Mutating a minibinder against a DUF4440 domain-containing protein

The target, a DUF4440 domain-containing protein from Actinomycetes: MTTNLESDQAAVSAVPGQIVAAWAEQDGDAFARTFTPDGTMILPGVYRKGQDEIRTYMTAAFAGTLAHTRVTGAPIDLRFLTPDCALVITKGGVLAPGETEVPAERAIRATWVVVRRDDGWRLAAYQNSPVTEP

The starting 70-residue minibinder: SEEDEKKDRQLLELIKWALSFIIMLLKKIKEEKDPEELEELKEQLKVAIYEFRKYVRKYLRRRAERARRQ

Folding the sequences together gives this model.
């Protein structure tokens, strides 16, 4: 492994933090800009492809069902599939107003596919799944 | 300003994630028995700590600059 991969590791690991920061600001534009132009987001009941769809969906959600929420998480794995493509695995979830920890019944694991682009590492795909059975 | 406060909050969030990543690496180092993998994890840890310190210095520099303007 080279020093380039170690530097890339830090950049890749920062991508989930950018999403958490955008969510904390209820900022659909910042949220969408973390994705590649053709990136995909899969949430329960939701599939959106491309920054425009993601921005529109999240902006509406922050004005409604996700208002005043935050998202939290921590990395549990990070692997490079190629020098330009990495997987980050996280555990976390959505914090309702006033919550400091995600209740076990709402905890999720997520896979983040992060790819190298000319302007840095970007989120190509996000998908999550419940930690516990419903 | 509102924009400055937003950038500071974003930096704080990146600092929290950088710390979480360091913690993950420390756990892997504790459990790893293969000497080659252990050395790779230690190198990864050095980079992660450098990036964490970089974000912290940036945050502190921004706060110092704002204090001088006010």
């Amino acid at each position: 492994m080279t020093t380039n991969l170690e530097s890339d590791q830090a950049a890749v690991s920062a991508v989930p933090g950018q999403i958490v920061a955008a969510w904390a600001e209820q900022d659909g534009d910042a949220f969408a800009r973390t994705f590649t132009p053709d990136g995909t987001m899969i949430l329960p009941g939701v599939y959106r492809k491309g920054q425009d769809e993601i921005r529109t969906y999240m902006t509406a959600a922050f004005a409604g069902t996700l208002a005043h929420t935050r998202v939290t998480g921590a990395p549990i794995d990070l692997r490079f599939l190629t020098p330009d493509c990495a997987l980050v695995i996280t555990k976390g979830g959505v914090l309702a107003p006033g919550e400091t920890e995600v209740p076990a019944e709402r905890a999720i694991r997520a896979t983040w596919v992060v790819v190298r682009r000319d302007d840095g590492w970007r989120l190509a795909a996000y998908q999550n799944s419940p930690v516990t059975e419903p | 300003s509102e924009e400055d406060e937003k950038k500071d909050r974003q930096l704080l969030e990146l600092i929290k994630w950088a710390l979480s990543f360091i913690i993950m690496l420390l756990k892997k180092i504790k459990e790893e028995k293969d000497p080659e993998e252990l050395e790779e994890l230690k190198e990864q840890l050095k980079v992660a700590i450098y990036e964490f310190r970089k974000y912290v210095r940036k945050y502190l520099r921004r706060r110092a600059e704002r204090a001088r303007r006010q």

All structures and binding outcomes here are computed predictions, with no experiment behind them.

Round 1. The binder's Lys6 touches target Glu25 and forms a salt bridge with Asp27, while its Phe21 rests on target Gln9, Ser13, Pro75 and Leu78. What would K6R/F21H do to predicted binding? It would probably weaken, and the model cannot place the variant reliably. Histidine may be too small and polar for this patch, but either mutation could be responsible. The starting design remains the template, the best design so far.

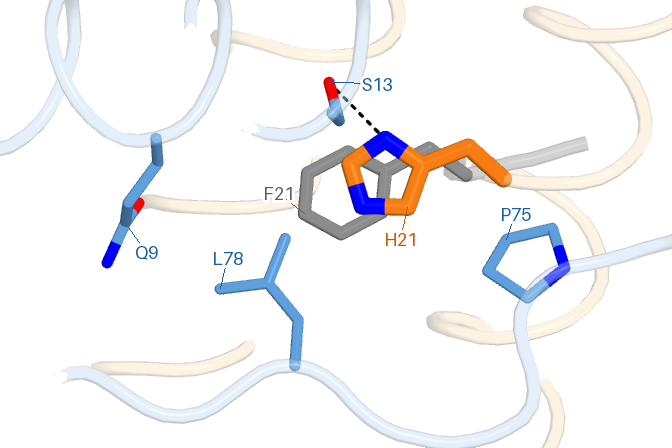
F21H beside target Gln9, Ser13, Pro75 and Leu78, with the old side chain gray, the new one orange and target residues blue. These views use one predicted model apiece and draw its polar contacts as dashes; some don't hold up in repeat predictions, and the text doesn't count them.

Round 2. The binder's Trp17 lies across target Pro16, Gly17, Gly73, Ala74, Pro75 and Thr90. Would W17T be a gain or a loss? A predicted loss, with no dependable pose. The target's two glycines leave room for a broad ring, and threonine is probably too short to fill it.

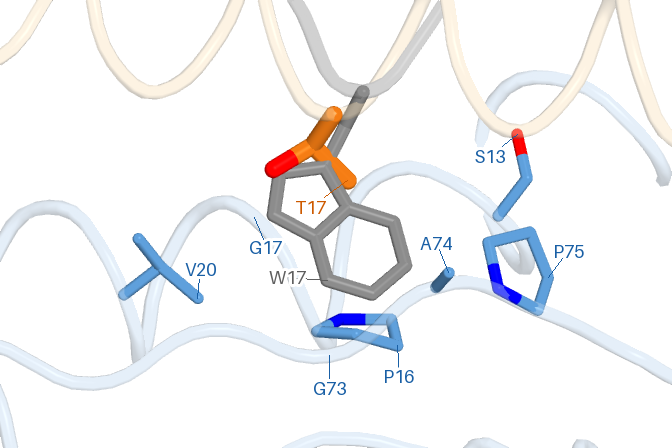
W17T among target Pro16, Gly17, Gly73, Ala74 and Pro75.

Round 3. The binder's Arg9 pairs with target Glu25, its Phe21 covers the patch around Pro75, and its Glu51 touches target Ala10. Would it bind better or worse after R9N/F21Y/E51F? Worse, the prediction says, and its placement is uncertain. Asparagine cannot keep the salt bridge, which may matter, but the three effects cannot be separated.

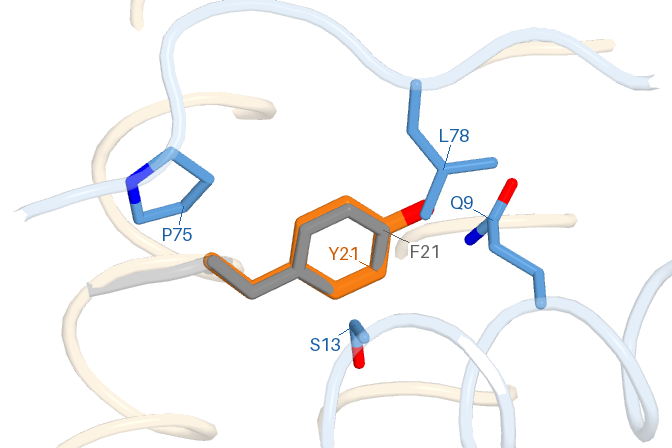
F21Y, laid onto the earlier design's pose, near target Gln9, Ser13, Pro75 and Leu78.

Round 4. Val47, on the binder's second helix, leans against target Glu6. Does predicted binding go down after V47Q? No, it stays about level. Glutamine touches the same residue, suggesting that this spot accepts polar and nonpolar side chains alike. The template keeps valine.

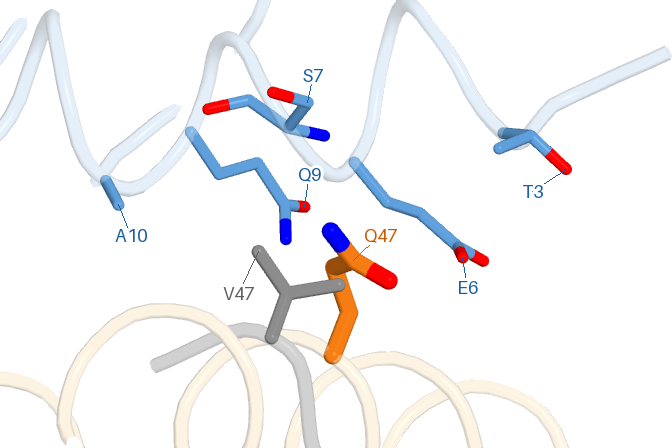
V47Q near target Glu6, Gln9 and Ala10.

Round 5. The binder's Gln10 touches target Ala21, and its Phe21 sits on Gln9, Ser13, Pro75 and Leu78. Should a Q10M/F21Y variant bind better or worse than the template? Better, as modelled, and it becomes the template. Met10 reaches target Ala21, Ala22 and Glu25, and its nonpolar chain plausibly suits the alanines. Tyr21 keeps Ser13, Pro75 and Leu78. The binder's Glu13 also gains contact with target Ala24 and a salt bridge to Arg70, and its Leu14 meets target Gln18. Neither mutation can take the credit alone here.

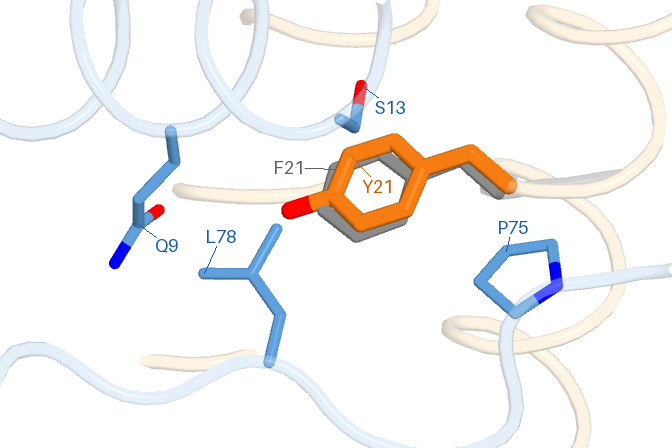
F21Y with target Gln9, Ser13, Pro75 and Leu78.

Round 6. The binder's Met24 lies along a target strand at Pro75, Ile76 and Asp77. Is M24F predicted to strengthen or weaken binding? To strengthen it, so Phe24 joins the template. It touches the same three residues, and a flat, rigid ring may cover them better than a flexible chain. The gain comes even though the binder's Lys28 loses its salt bridge to Asp77.

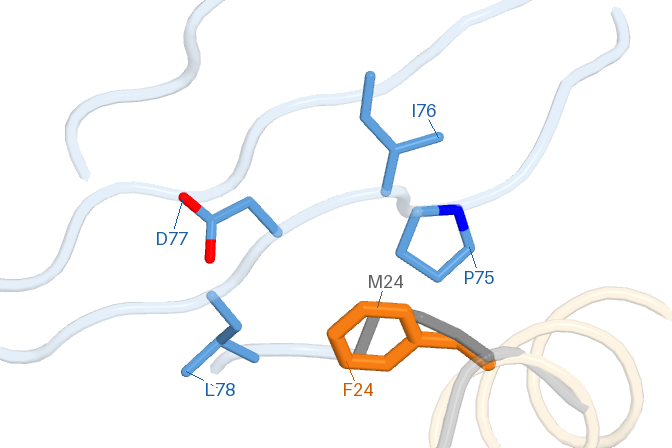
M24F against target Pro75, Ile76, Asp77 and Leu78.

Round 7. The binder's Gln44 touches and hydrogen-bonds to target Gln9. Suppose Q44K were introduced: what would happen? Binding is expected to weaken, so Gln44 stays. Lysine keeps the hydrogen bond and adds contact with target Glu6, while the binder's Tyr21 gains a hydrogen bond to Gln9. These contacts do not explain the loss.

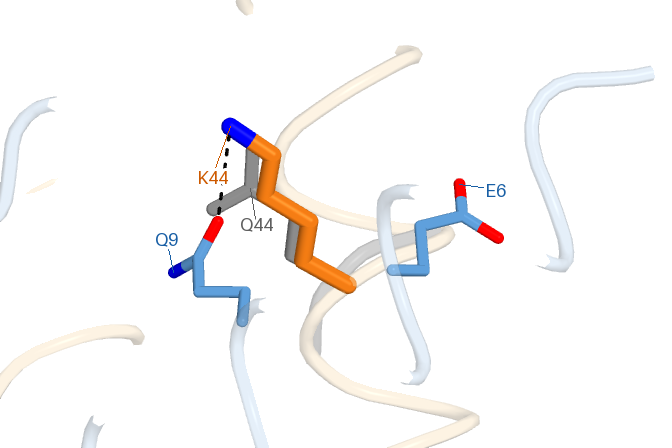
Q44K beside target Glu6 and Gln9.

Round 8. The binder's Arg9 forms a salt bridge with target Glu25, and its Gln44 bonds to target Gln9. Would R9K/Q44K be a gain or a loss? A large predicted loss, without a trustworthy pose. Q44K alone costs less, so R9K appears to add harm. Lysine keeps the charge but may lack the reach and forked tip with which arginine meets Glu25.

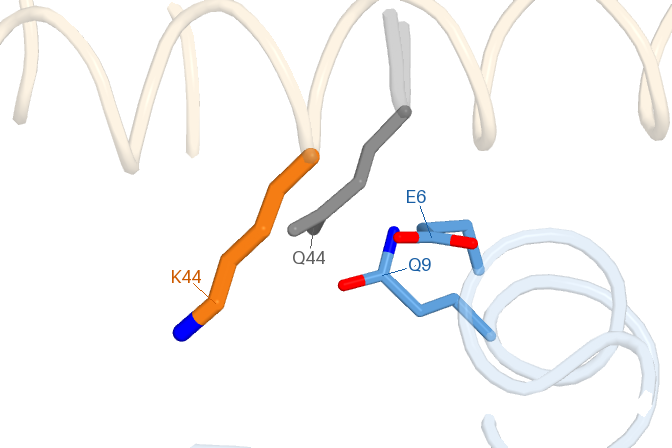
Q44K with target Glu6 and Gln9.

Round 9. The binder's Tyr21 rests on target Ser13, Pro75 and Leu78. Would binding be better or worse after Y21F, which restores the original residue? Far worse, by prediction. The ring loses Pro75 and touches target Gln9, Ala10, Ser13 and Leu78, while the binder's Phe24 picks up Leu78. This isolates tyrosine's value in the current template: its hydroxyl may help seat the ring over Pro75.

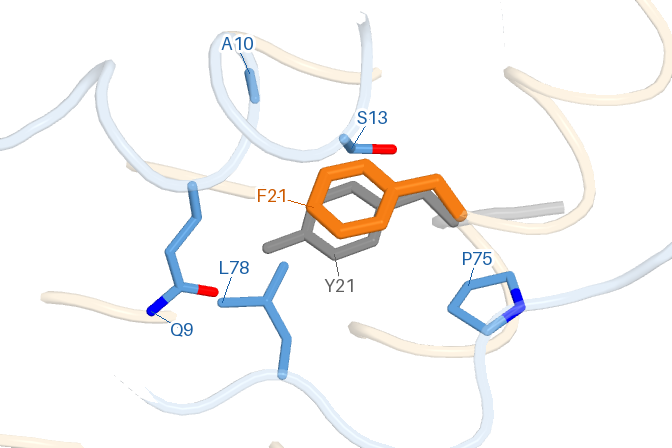
Y21F among target Gln9, Ala10, Ser13, Pro75 and Leu78.

Round 10. The binder's Phe24 covers target Pro75, Ile76 and Asp77, and its Glu43 touches target Glu6. Does predicted binding fall after F24I/E43D? Yes, steeply, and no reliable pose emerges. Isoleucine may cover the strand poorly, while aspartate shortens the side chain and keeps a negative charge near Glu6. Either could contribute.

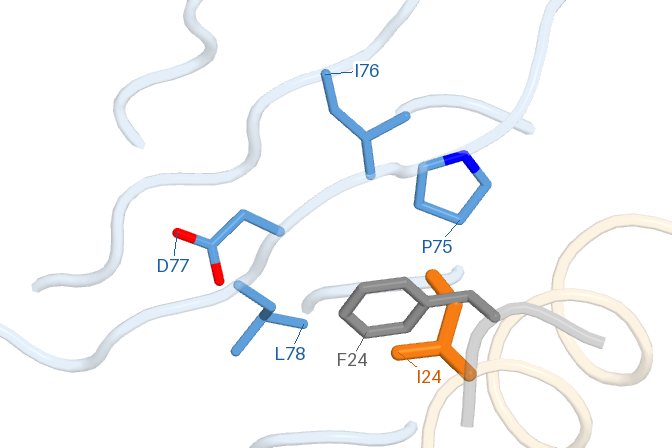
F24I by target Pro75, Ile76, Asp77 and Leu78.

Round 11. The binder's Trp17 hydrogen-bonds to the backbone of target Ser13 and touches Pro16, Gly17, Val20, Gly73, Ala74, Pro75 and Thr90. Should W17H bind better or worse than the template? Far worse, according to the model, which cannot settle on a pose. Histidine offers a ring and a hydrogen-bond donor but, like threonine, probably too little nonpolar surface.

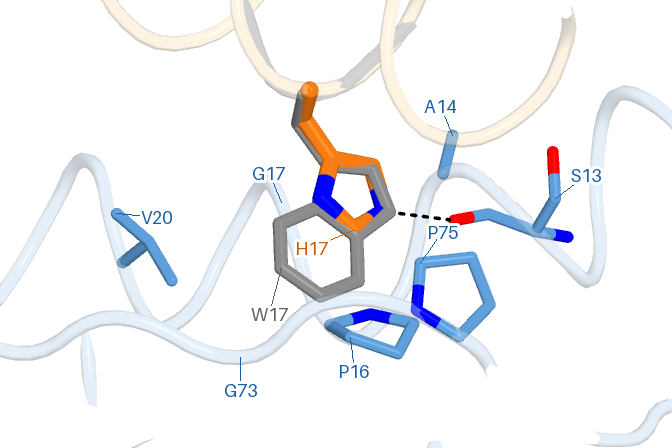
W17H among target Ser13, Pro16, Gly17, Val20, Gly73 and Pro75.

Round 12. The binder's Ser20 grazes target Gly73, Ala74 and Pro75, and its Phe24 lies further along that strand. Is S20Y/F24W predicted to strengthen or weaken binding? To weaken it greatly, leaving the pose in doubt. Two enlarged side chains a helical turn apart may crowd the strand, though one alone could be the cause.

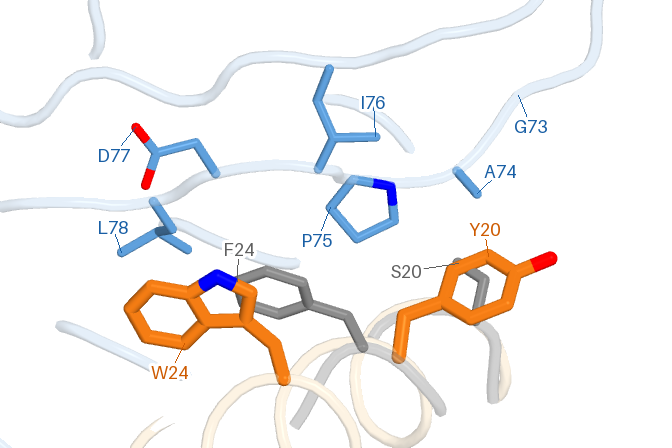
F24W and S20Y along the target strand from Gly73 to Leu78.

Round 13. The binder's Glu13 touches target Ala21 and Ala24 and pairs with Arg70, while its Lys46 has no lasting target contact. What would E13L/K46E do? Predicted binding would drop sharply, with no convincing pose. Leucine cannot form the salt bridge to Arg70, which seems the likelier cause, although K46E is not tested separately.

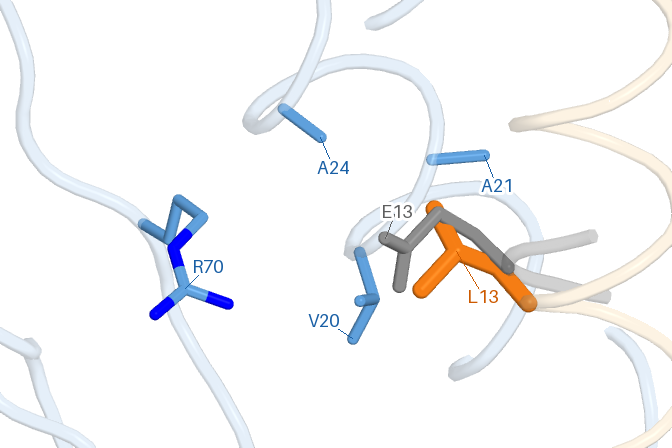
E13L near target Val20, Ala21, Ala24 and Arg70.

Round 14. The binder's Lys6 touches target Glu25 and Asp27, forming a salt bridge with the latter. Would K6R alone be a gain or a loss? A large predicted loss. Arginine keeps Glu25 but loses Asp27. Since the charge is unchanged, its bulkier tip may fit poorly here, and this may also have contributed in round 1.

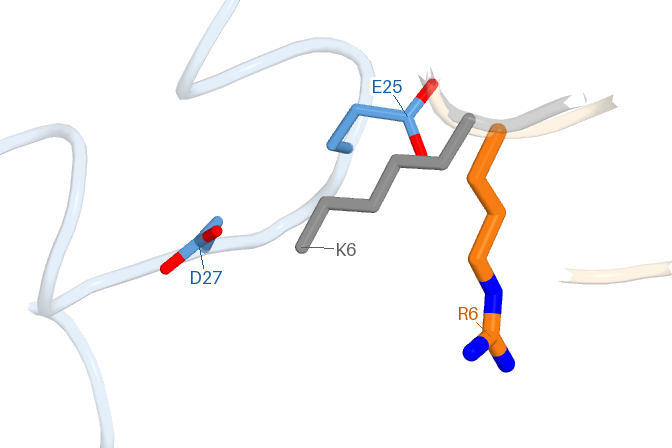
K6R beside target Glu25 and Asp27.

Round 15. Phe52, on the binder's second helix, makes no consistent contact with the target. Would binding be better or worse after F52R? Better, in the prediction, and Arg52 enters the template. It makes no consistent contact either, so the interface does not explain the gain.

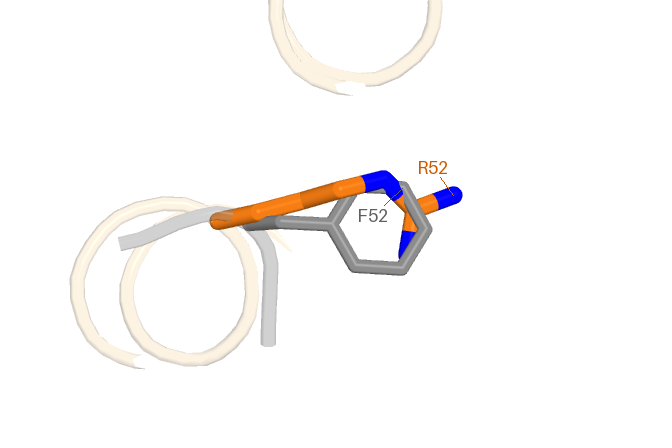
F52R, with no target residue close enough to be drawn.

Round 16. The binder's Leu14 touches target Gly17 and Gln18, its Glu43 touches target Glu6, and its Tyr55 brushes target Ala14. Does predicted binding go down after L14R/E43R/Y55L? No, it goes up, and all three enter the template. Arg43 forms a salt bridge with Glu6, Arg14 only skims target Gly17 and Ala21, and Leu55 has no regular contact. Turning a like-charge pair into an attractive one is a plausible reason, though it is not isolated, and the binder's Glu40 now lies near Glu6.

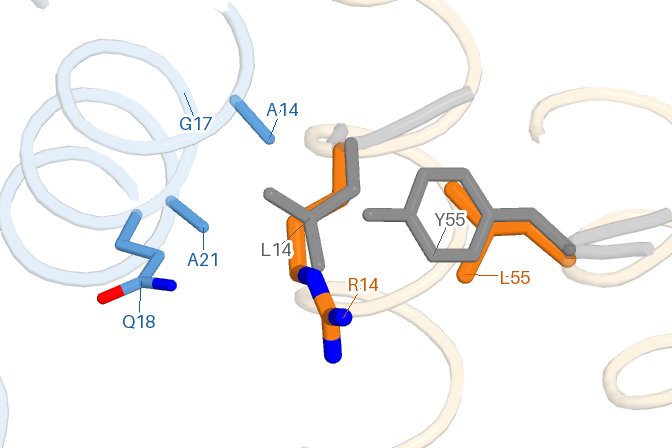
L14R and Y55L near target Ala14, Gly17, Gln18 and Ala21.

Round 17. The binder's Lys6 pairs with target Asp27, and its Gln44 touches target Glu6 and bonds to Gln9. Should K6E/Q44N bind better or worse than the template? Neither: the prediction is about the same, and the template stands. The new glutamate sits near the like charges of target Glu25 and Asp27. Asn44 keeps the hydrogen bond to Gln9, the binder's Tyr21 adds another, and its Met10 reaches target Ala30. These may offset the repulsion, or the Asp27 salt bridge may matter less than round 14 suggests.

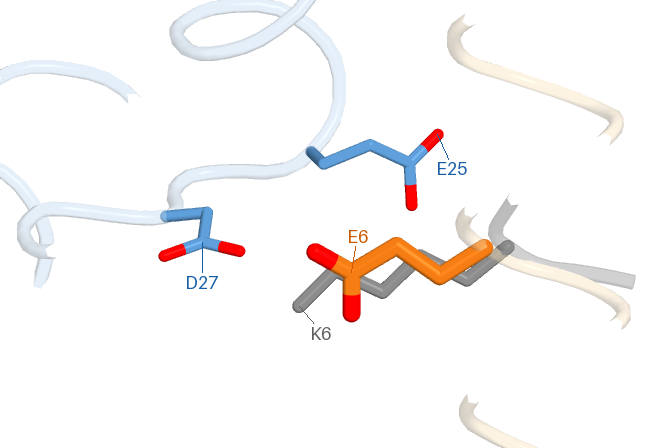
K6E beside target Glu25 and Asp27.

Round 18. The binder's Ser20 touches target Ala74, its Glu40 lies near the like-charged target Glu6, and its Arg68 has no steady contact. Is S20E/E40R/R68A predicted to strengthen or weaken binding? Neither, and the template is unchanged. Glu20 still touches Ala74, Arg40 just brushes target Gln9, and Ala68 stays clear. Removing the like-charge pair brings no net benefit, so these positions may be peripheral.

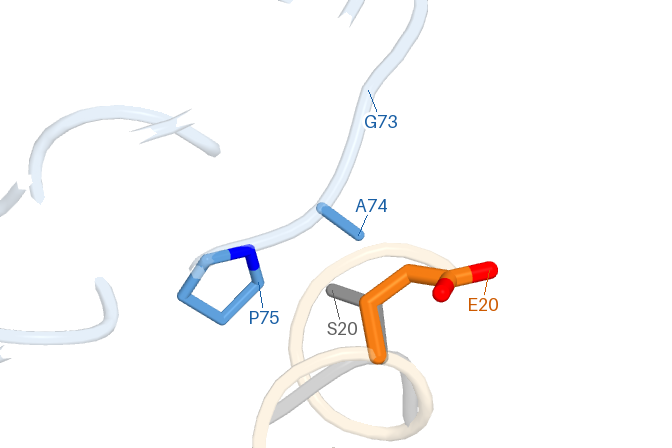
S20E by target Gly73, Ala74 and Pro75.

Round 19. The binder's Tyr21 rests on target Ser13 and Pro75, and its Phe24 on Pro75, Ile76 and Asp77. What would happen with Y21T/F24N? Binding would probably weaken greatly. Thr21 keeps only Pro75, Asn24 hydrogen-bonds to that residue's backbone, and the binder's Arg43 loses target Glu6. The binder's Ser20 and Lys28 gain hydrogen bonds to the backbone of target Gly73 and Ile76, but these apparently cannot replace two aromatic rings.

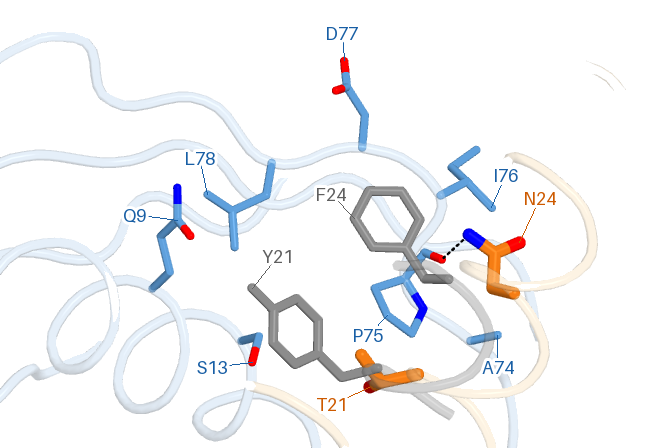
F24N and Y21T near target Ser13, Pro75, Ile76 and Asp77.

The best design is the template from round 16, carrying Q10M/L14R/F21Y/M24F/E43R/F52R/Y55L. It has a confidently modelled interface and is predicted to bind far better than the start.

Its sequence: SEEDEKKDRMLLERIKWALSYIIFLLKKIKEEKDPEELEELKRQLKVAIYERRKLVRKYLRRRAERARRQ

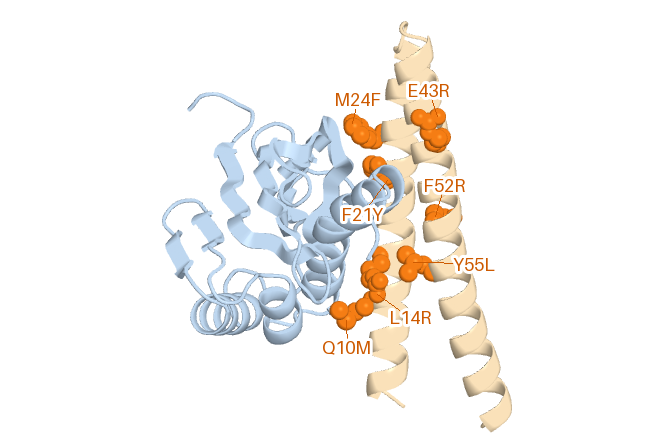
The final complex, with the target pale blue, the binder pale orange and side chains that differ from the start as orange spheres.

The predictions favor three aromatic residues on the binder's first helix, all meeting target Pro75. Trp17 spans the surface around target Gly17 and Gly73, Tyr21 lies between Ser13 and Pro75, and Phe24 covers the strand through Asp77. Around them, the favored design places Met10 on target Ala21 and Ala22, and pairs binder Arg9 with target Glu25, Glu13 with Arg70, and Arg43 with Glu6, though support for these comes from combined mutations. A neutral amide at binder position 44 suits target Gln9, and Arg52 helps for reasons the contacts leave open. Positions 20, 40, 47 and 68 accept at least some change.

The predictions argue against shrinking the aromatic residues, enlarging positions 20 and 24 together, or placing lysine at 44. They also warn against assuming that similar residues are interchangeable: K6R and Y21F each bring a large predicted loss.